The target is a NifB/NifX family molybdenum-iron cluster-binding protein.

Target sequence: MKVAISVSENHLSSPVELQFERAAYYIIFELNGSVQTASKIVHNPNATSMNDNGILTAQLLINLGIDVLLTGWCDPNALRVFQKAKIPIYKLVPGFAHDIIDAYKENKYKLDELTDLGQDDLSTSF

Starting minibinder sequence: MSKKLRRLLKAALEAVKYYAKRGPDSFREFAEALARQLERAANGEDDDPKGYKNLAKLFKKAAKEKKPKKPAKARKRFIKKLKKLLAQ

Here is the predicted structure of the unmutated complex.
Amino acid sequence: MKVAISVSENHLSSPVELQFERAAYYIIFELNGSVQTASKIVHNPNATSMNDNGILTAQLLINLGIDVLLTGWCDPNALRVFQKAKIPIYKLVPGFAHDIIDAYKENKYKLDELTDLGQDDLSTSF
Amino acid sequence: MSKKLRRLLKAALEAVKYYAKRGPDSFREFAEALARQLERAANGEDDDPKGYKNLAKLFKKAAKEKKPKKPAKARKRFIKKLKKLLAQ
């Protein structure tokens, strides 16, 4: 299972990014159950694009084969792309990527401290 | 304050509580990172860009508070200030 986290810096402890399409990098964690088997950081060339950043960024992540996205604010067009691909999105509170992935691996209750469950469809399967 | 910024402040308050419990260095690092992100978001936000900039200033000031004698109390005061902003 591949979990993507939007981040602003090129390291595994980066602050998460508040805006999905503005994230300069994404961290892709590979999980087998609760065990992390790999991680890599992917540069987002679309972060500085003036048009369709959200759609282009969503397509990038879908092509990388992600199963779950943890990100900040995600615009409606990108959200619809992920919904069509059946990729669940969890909206992050501000924080650091290492804390977010640890919460994701541990259980739902710790993730609930580091996500905003008020955004529609983020806490459910599409 | 816009609805979007109010929701962000509510989420930020939860993160502040989380990082404040871990200690003064974690809180400072978080507050600095959030201030940078809020300033960047203000440049791309049509709805209430002043609100984003003002909030960024609050987190920047909290991160720059030099040598507080009682850092846990300083963090508690900051949390109370954020709660007051949410109540308005």

Every structure and every verdict on binding here is a computed prediction, not a measurement.

Round 1 tries K4R, which leaves predicted affinity for the target about as it is. In the binder's first helix, lysine and arginine both rest against target W73. Either offers a long, positively charged side chain to the aromatic ring, which may be why they are interchangeable. The starting design remains the running best.

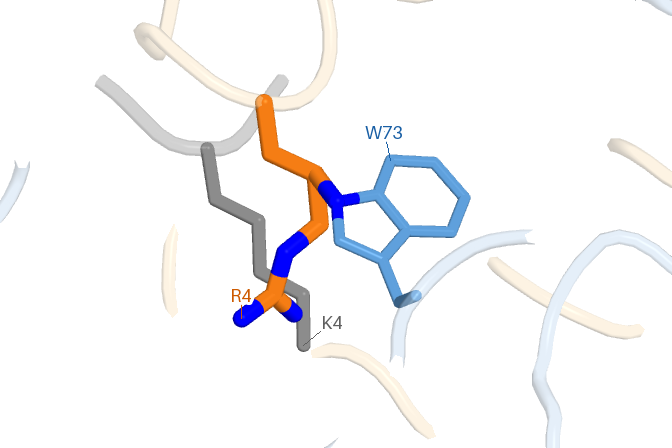
K4R beside target W73, with the old side chain in gray, the new one in orange and the target in blue. Only one of the repeated predictions is pictured each time, with dashes for its possible hydrogen bonds; some don't hold up in repeat predictions, and the text doesn't count them.

For round 2, consider A11V with Q37E. Relative to the running best, predicted affinity is sharply lowered. Binder A11, in helix 1, originally touches target V93, while Q37, in helix 2, hydrogen-bonds to the backbone of target V16. The variant cannot be placed reliably on the target. Valine may crowd its site, or glutamate may be repelled by target E17, but the two effects cannot be separated.

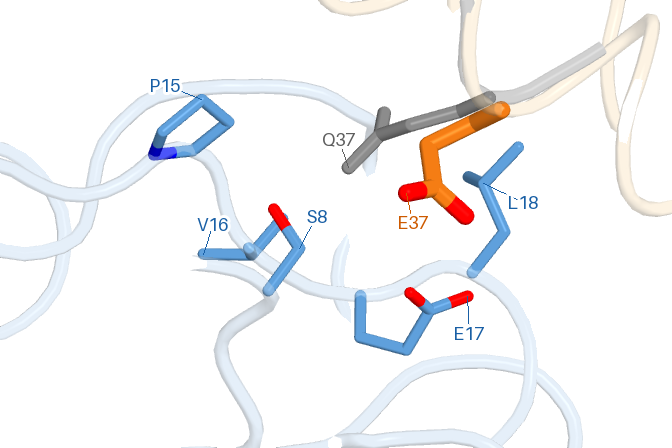
Q37E laid onto the earlier design's pose, near target V16, E17 and L18.

In round 3, grafting A11W and R40Y onto the running best greatly loosens its modelled grip. No trustworthy bound arrangement emerges. Tryptophan needs far more room than alanine beside target V93, and tyrosine cannot keep the salt bridge from binder R40, in helix 2, to target E17. Either could account for the loss.

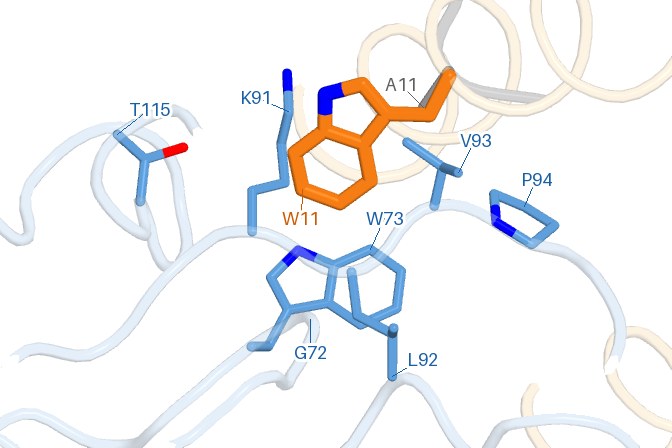
A11W among target residues including W73, K91, V93 and P94.

Round 4 gives a binder with E14M and F30P, predicted to be a much weaker hit than the running best. Binder E14, in helix 1, has no stable partner, whereas F30, in helix 2, covers target P94, G95 and F96. The new contacts are uncertain. Proline is the likelier cause, since it removes the ring and tends to break helices, but it is not tested alone.

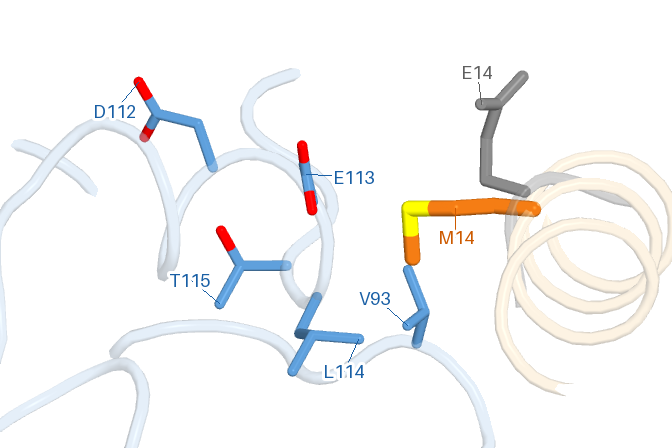
E14M laid onto the earlier design's pose, near target V93 and D112 through T115.

In round 5, the binder carrying K4R and Q37M shows a gain in predicted affinity over the running best. Binder R4 stays against target W73. Position 37 trades its hydrogen bond to target V16 for packing against target L18, and binder A11 picks up target P94. Because K4R alone changes little, Q37M probably supplies the gain: covering a leucine can be worth more than a hydrogen bond for which water competes. Both substitutions are carried forward.

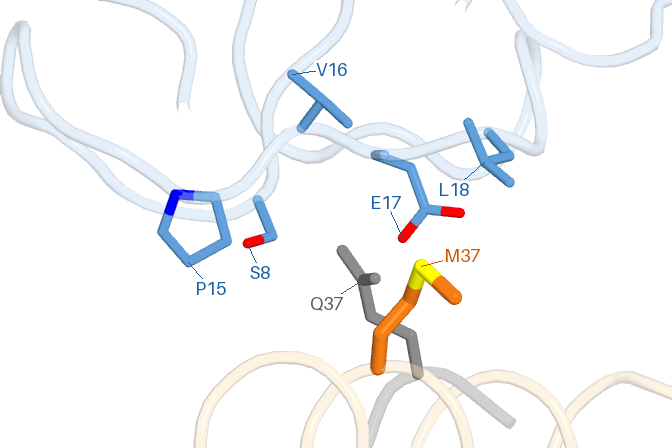
Q37M beside target P15, V16, E17 and L18.

Round 6 brings R4W and R7K, which weaken predicted affinity. Binder W4 still meets target W73. Further along helix 1, R7 lies against target D120 and hydrogen-bonds to its backbone, while K7 instead forms a salt bridge with target D121. The new pair may not repay the lost contacts, or W73 may prefer a cationic neighbor. Neither substitution is kept.

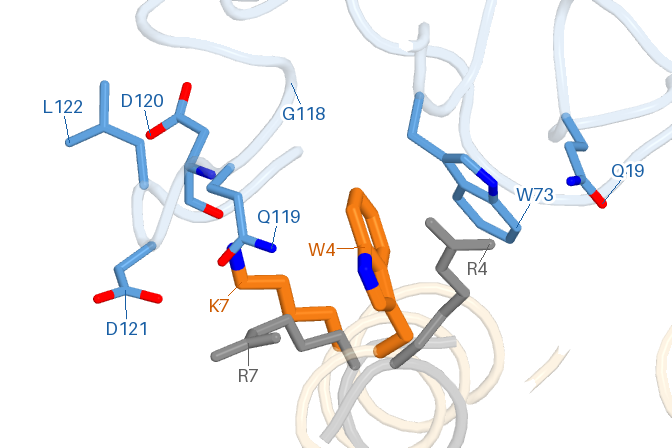
R7K and R4W with target residues including W73, D120 and D121.

For round 7, consider F30M. Relative to the running best, computed affinity is raised. Binder M30 keeps target G95 and F96 but gives up P94. Elsewhere, binder A33 loses target F96 and binder K10 gains target T124. These exchanges do not clearly explain the improvement, although flexible methionine may fit the loop better than a rigid ring. F30M joins the running best.

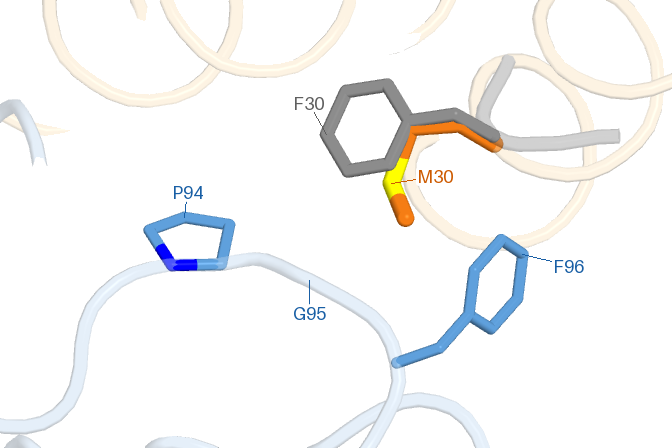
F30M against target P94, G95 and F96.

In round 8, grafting K81R onto the running best leaves its predicted grip essentially unchanged. Neither side chain at this helix 4 position holds a contact with the target, and the charge is conserved. Binder R7 stops touching target D121, at no evident cost. The running best keeps K81.

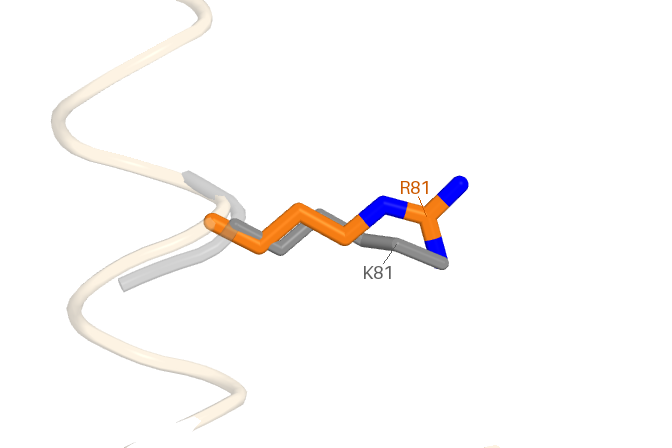
K81R, with no target residue close enough to be drawn.

Round 9 gives a binder with A15E and M30H, a far weaker predicted hit than the running best. Beforehand, binder A15, in helix 1, sits on target P94 and M30 on target G95 and F96; afterwards, there is no dependable placement. Both substitutions bring polar groups to a largely nonpolar patch, where shedding water is probably costly.

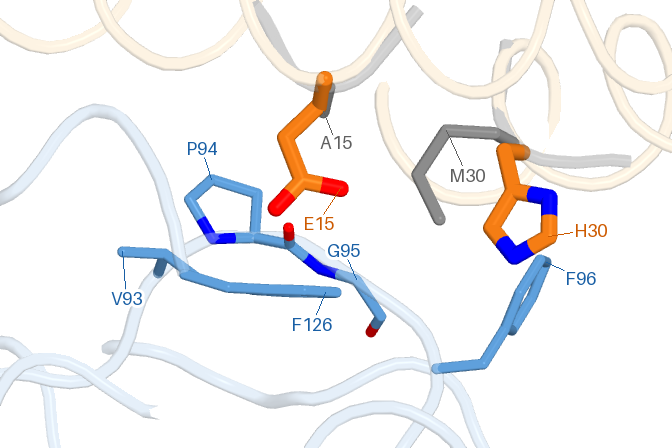
M30H and A15E laid onto the earlier design's pose, near target P94, G95 and F96.

In round 10, the binder carrying R22L and M30I shows a large loss of predicted affinity against the running best. Binder R22, in helix 1, forms a salt bridge with target D99, whereas leucine finds no lasting partner. I30 retains target F96 but not G95. Although binder A33 regains target F96, binder R7 and K10 lose target D120, D121 and T124. Both the missing charge and isoleucine's branched shape may contribute.

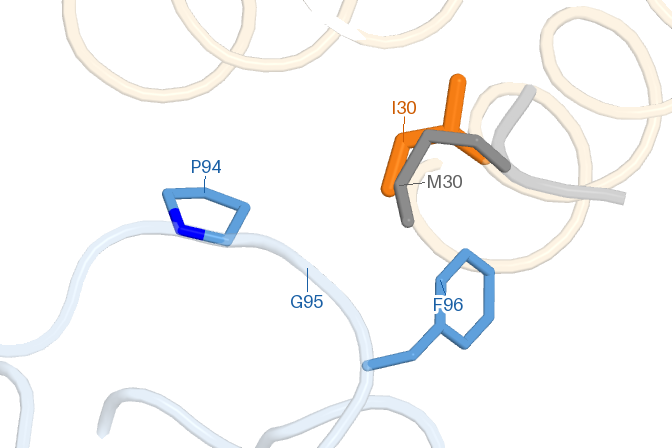
M30I beside target P94, G95 and F96.

Round 11 tries Y18F and M37Y, which greatly weaken predicted affinity. In helix 1, binder Y18 touches target F126, a contact that phenylalanine does not maintain. Y37 leaves target L18 to lie against and hydrogen-bond with target E17. The binder shifts, and its K10 and E14 lose target T124. The new hydrogen bond apparently fails to offset the lost packing, though neither substitution can be singled out.

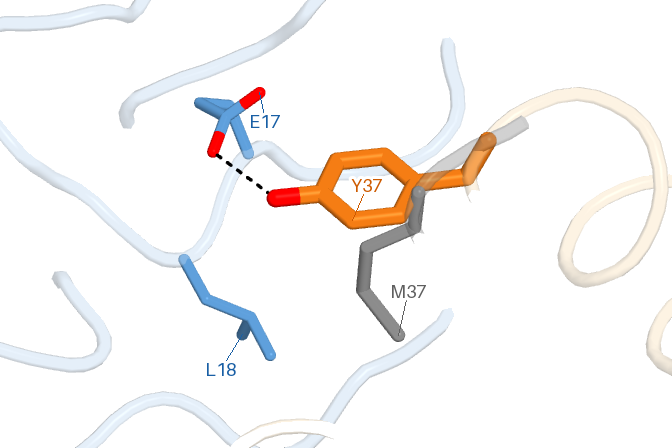
M37Y beside target E17 and L18.

For round 12, consider V16L in the binder's first helix. Relative to the running best, expected affinity is much lower. Neither valine nor leucine steadily engages the target, and the only contact lost is between binder K10 and target T124. The contacts do not explain so large a drop; leucine might disturb the binder's own packing.

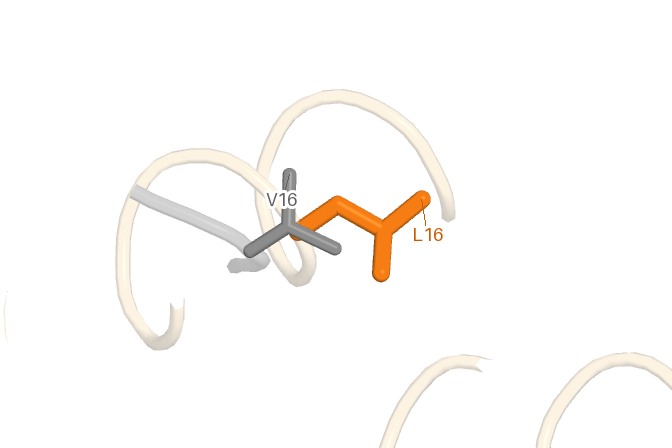
Binder substitution V16L, with no target residue near enough to be drawn.

In round 13, grafting E14R and R40L onto the running best severely loosens its modelled grip. Binder E14 had touched target T124, and R40 had paired with target E17. Now the binder docks differently, with R14 pairing with target E17 and touching W73, and L40 lying against target D99. Moving a positive charge between helices may encourage this less favorable arrangement.

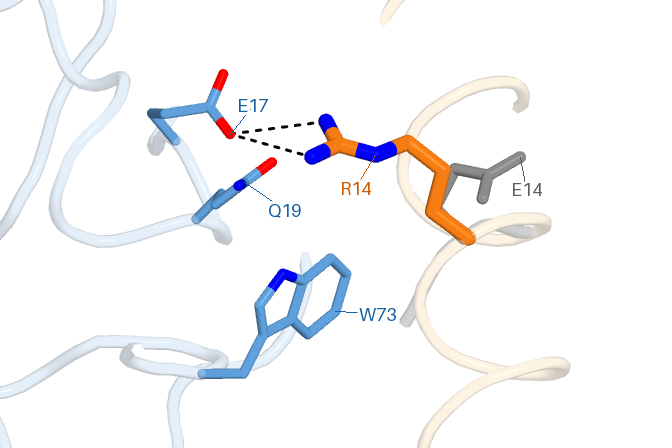
E14R near target E17, Q19 and W73, with the old binder laid onto the new pose.

Round 14 gives a binder with M30L and M37Q, computed to be a much weaker hit than the running best. L30 only grazes target F96. Q37 replaces packing on target L18 with hydrogen bonds to the backbone of target V16 and L18 and contact with E17. The binder shifts, its R7 and K10 lose contacts, and its R4 gains target Q19 and E21 while approaching the like charge of target R22. The result suggests that these polar contacts cannot replace the methionines' packing.

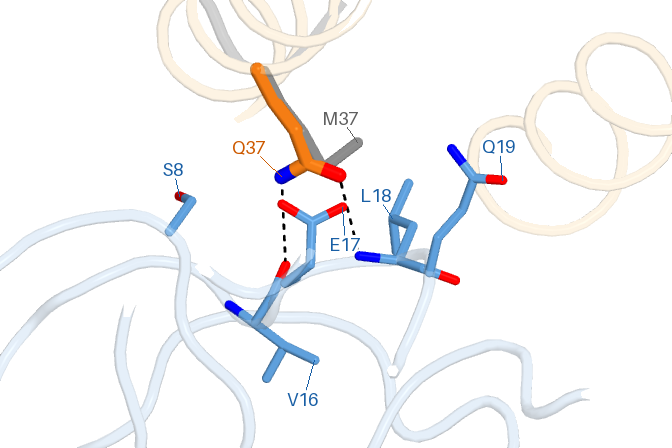
M37Q near target V16, E17 and L18, with the old binder laid onto the new pose.

In round 15, the binder carrying A11D and D46E shows a gain in predicted affinity over the running best. Binder A11 had touched target P94 and L122; D11 keeps P94 and adds a salt bridge to target K91. The binder shifts, and its R7 and K10 release target D120, D121 and T124. Position 46, in a binder loop, has no stable target contact before or after, so the salt bridge is the likelier explanation, though it is not isolated. Both substitutions are carried forward.

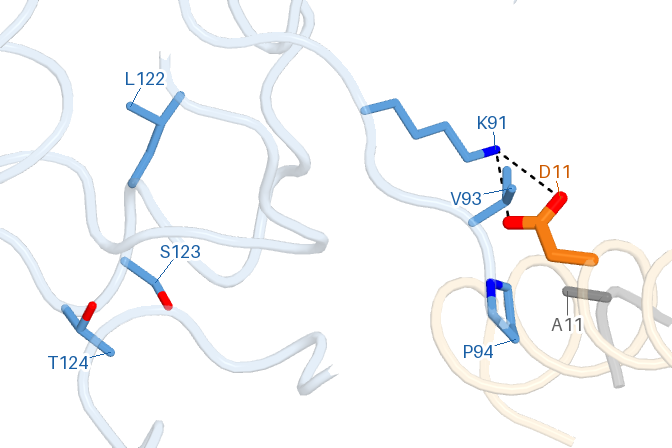
A11D with target residues including K91, V93, P94 and L122.

Round 16 applies the reversions D11A and M37Q, which strongly weaken predicted affinity. A11 keeps target P94 but cannot pair with K91, and Q37 only brushes target V16, E17 and L18. In the shifted complex, binder L34 loses target P94 and binder R4 nears the positive target R22. New salt bridges, from binder R36 and E45 to target E9 and R22 respectively, apparently do not compensate.

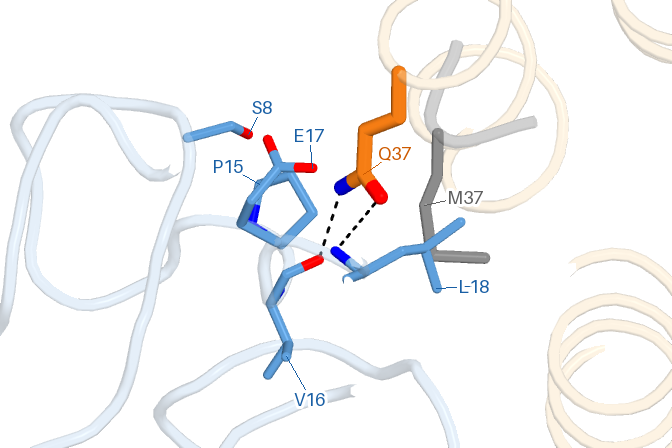
M37Q beside target P15, V16, E17 and L18.

For round 17, consider A15S. Relative to the running best, predicted affinity falls steeply. Serine keeps alanine's contact with target P94 and adds a hydrogen bond to its backbone. The binder shifts, however: its D11 moves its packing from target P94 to V93, and its R36 pairs with target E9. This site plausibly has little tolerance for extra bulk or polarity, a reading that also fits the A15E variant. Alanine stays.

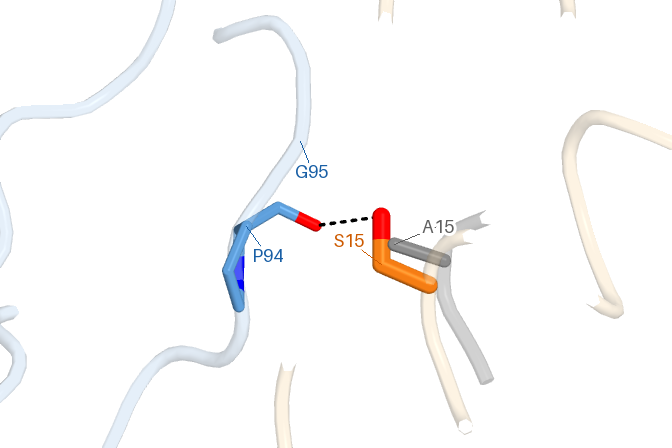
A15S beside target P94 and G95.

The overall best is the design from round 15, carrying K4R, A11D, F30M, Q37M and D46E. It is predicted to bind far better than the start, and its interface is modelled with confidence.

Final sequence: MSKRLRRLLKDALEAVKYYAKRGPDSFREMAEALARMLERAANGEEDDPKGYKNLAKLFKKAAKEKKPKKPAKARKRFIKKLKKLLAQ

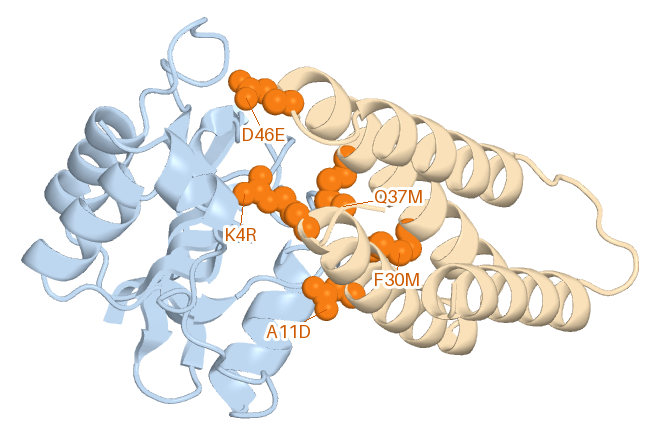
The whole final complex, with the target in pale blue, the binder in pale orange and side chains that differ from the start as orange spheres.

The predictions favor a binder whose first two helices cover the target's P94 to F96 loop and L18 with well-fitted, mostly nonpolar side chains. That means alanine at binder position 15 against target P94, methionine at 30 against G95 and F96, and methionine at 37 against L18. Binder Y19, which lies across target G95 and F96 and hydrogen-bonds to F96 and D99, also belongs to this surface, as do binder E29, A33 and L34, though none of these is varied.

Around that center, the predictions favor complementary charges: aspartate at binder position 11 for target K91, and arginines at 22 and 40 for target D99 and E17. Lysine or arginine serves at position 4 beside target W73. They disfavor serine at 15 and leucine at 16, each tested alone. With less certainty, because the substitutions come in pairs, they also disfavor larger nonpolar residues at 11, proline, histidine, isoleucine or leucine at 30, polar residues at 37, and removing the positive charge at 22 or 40.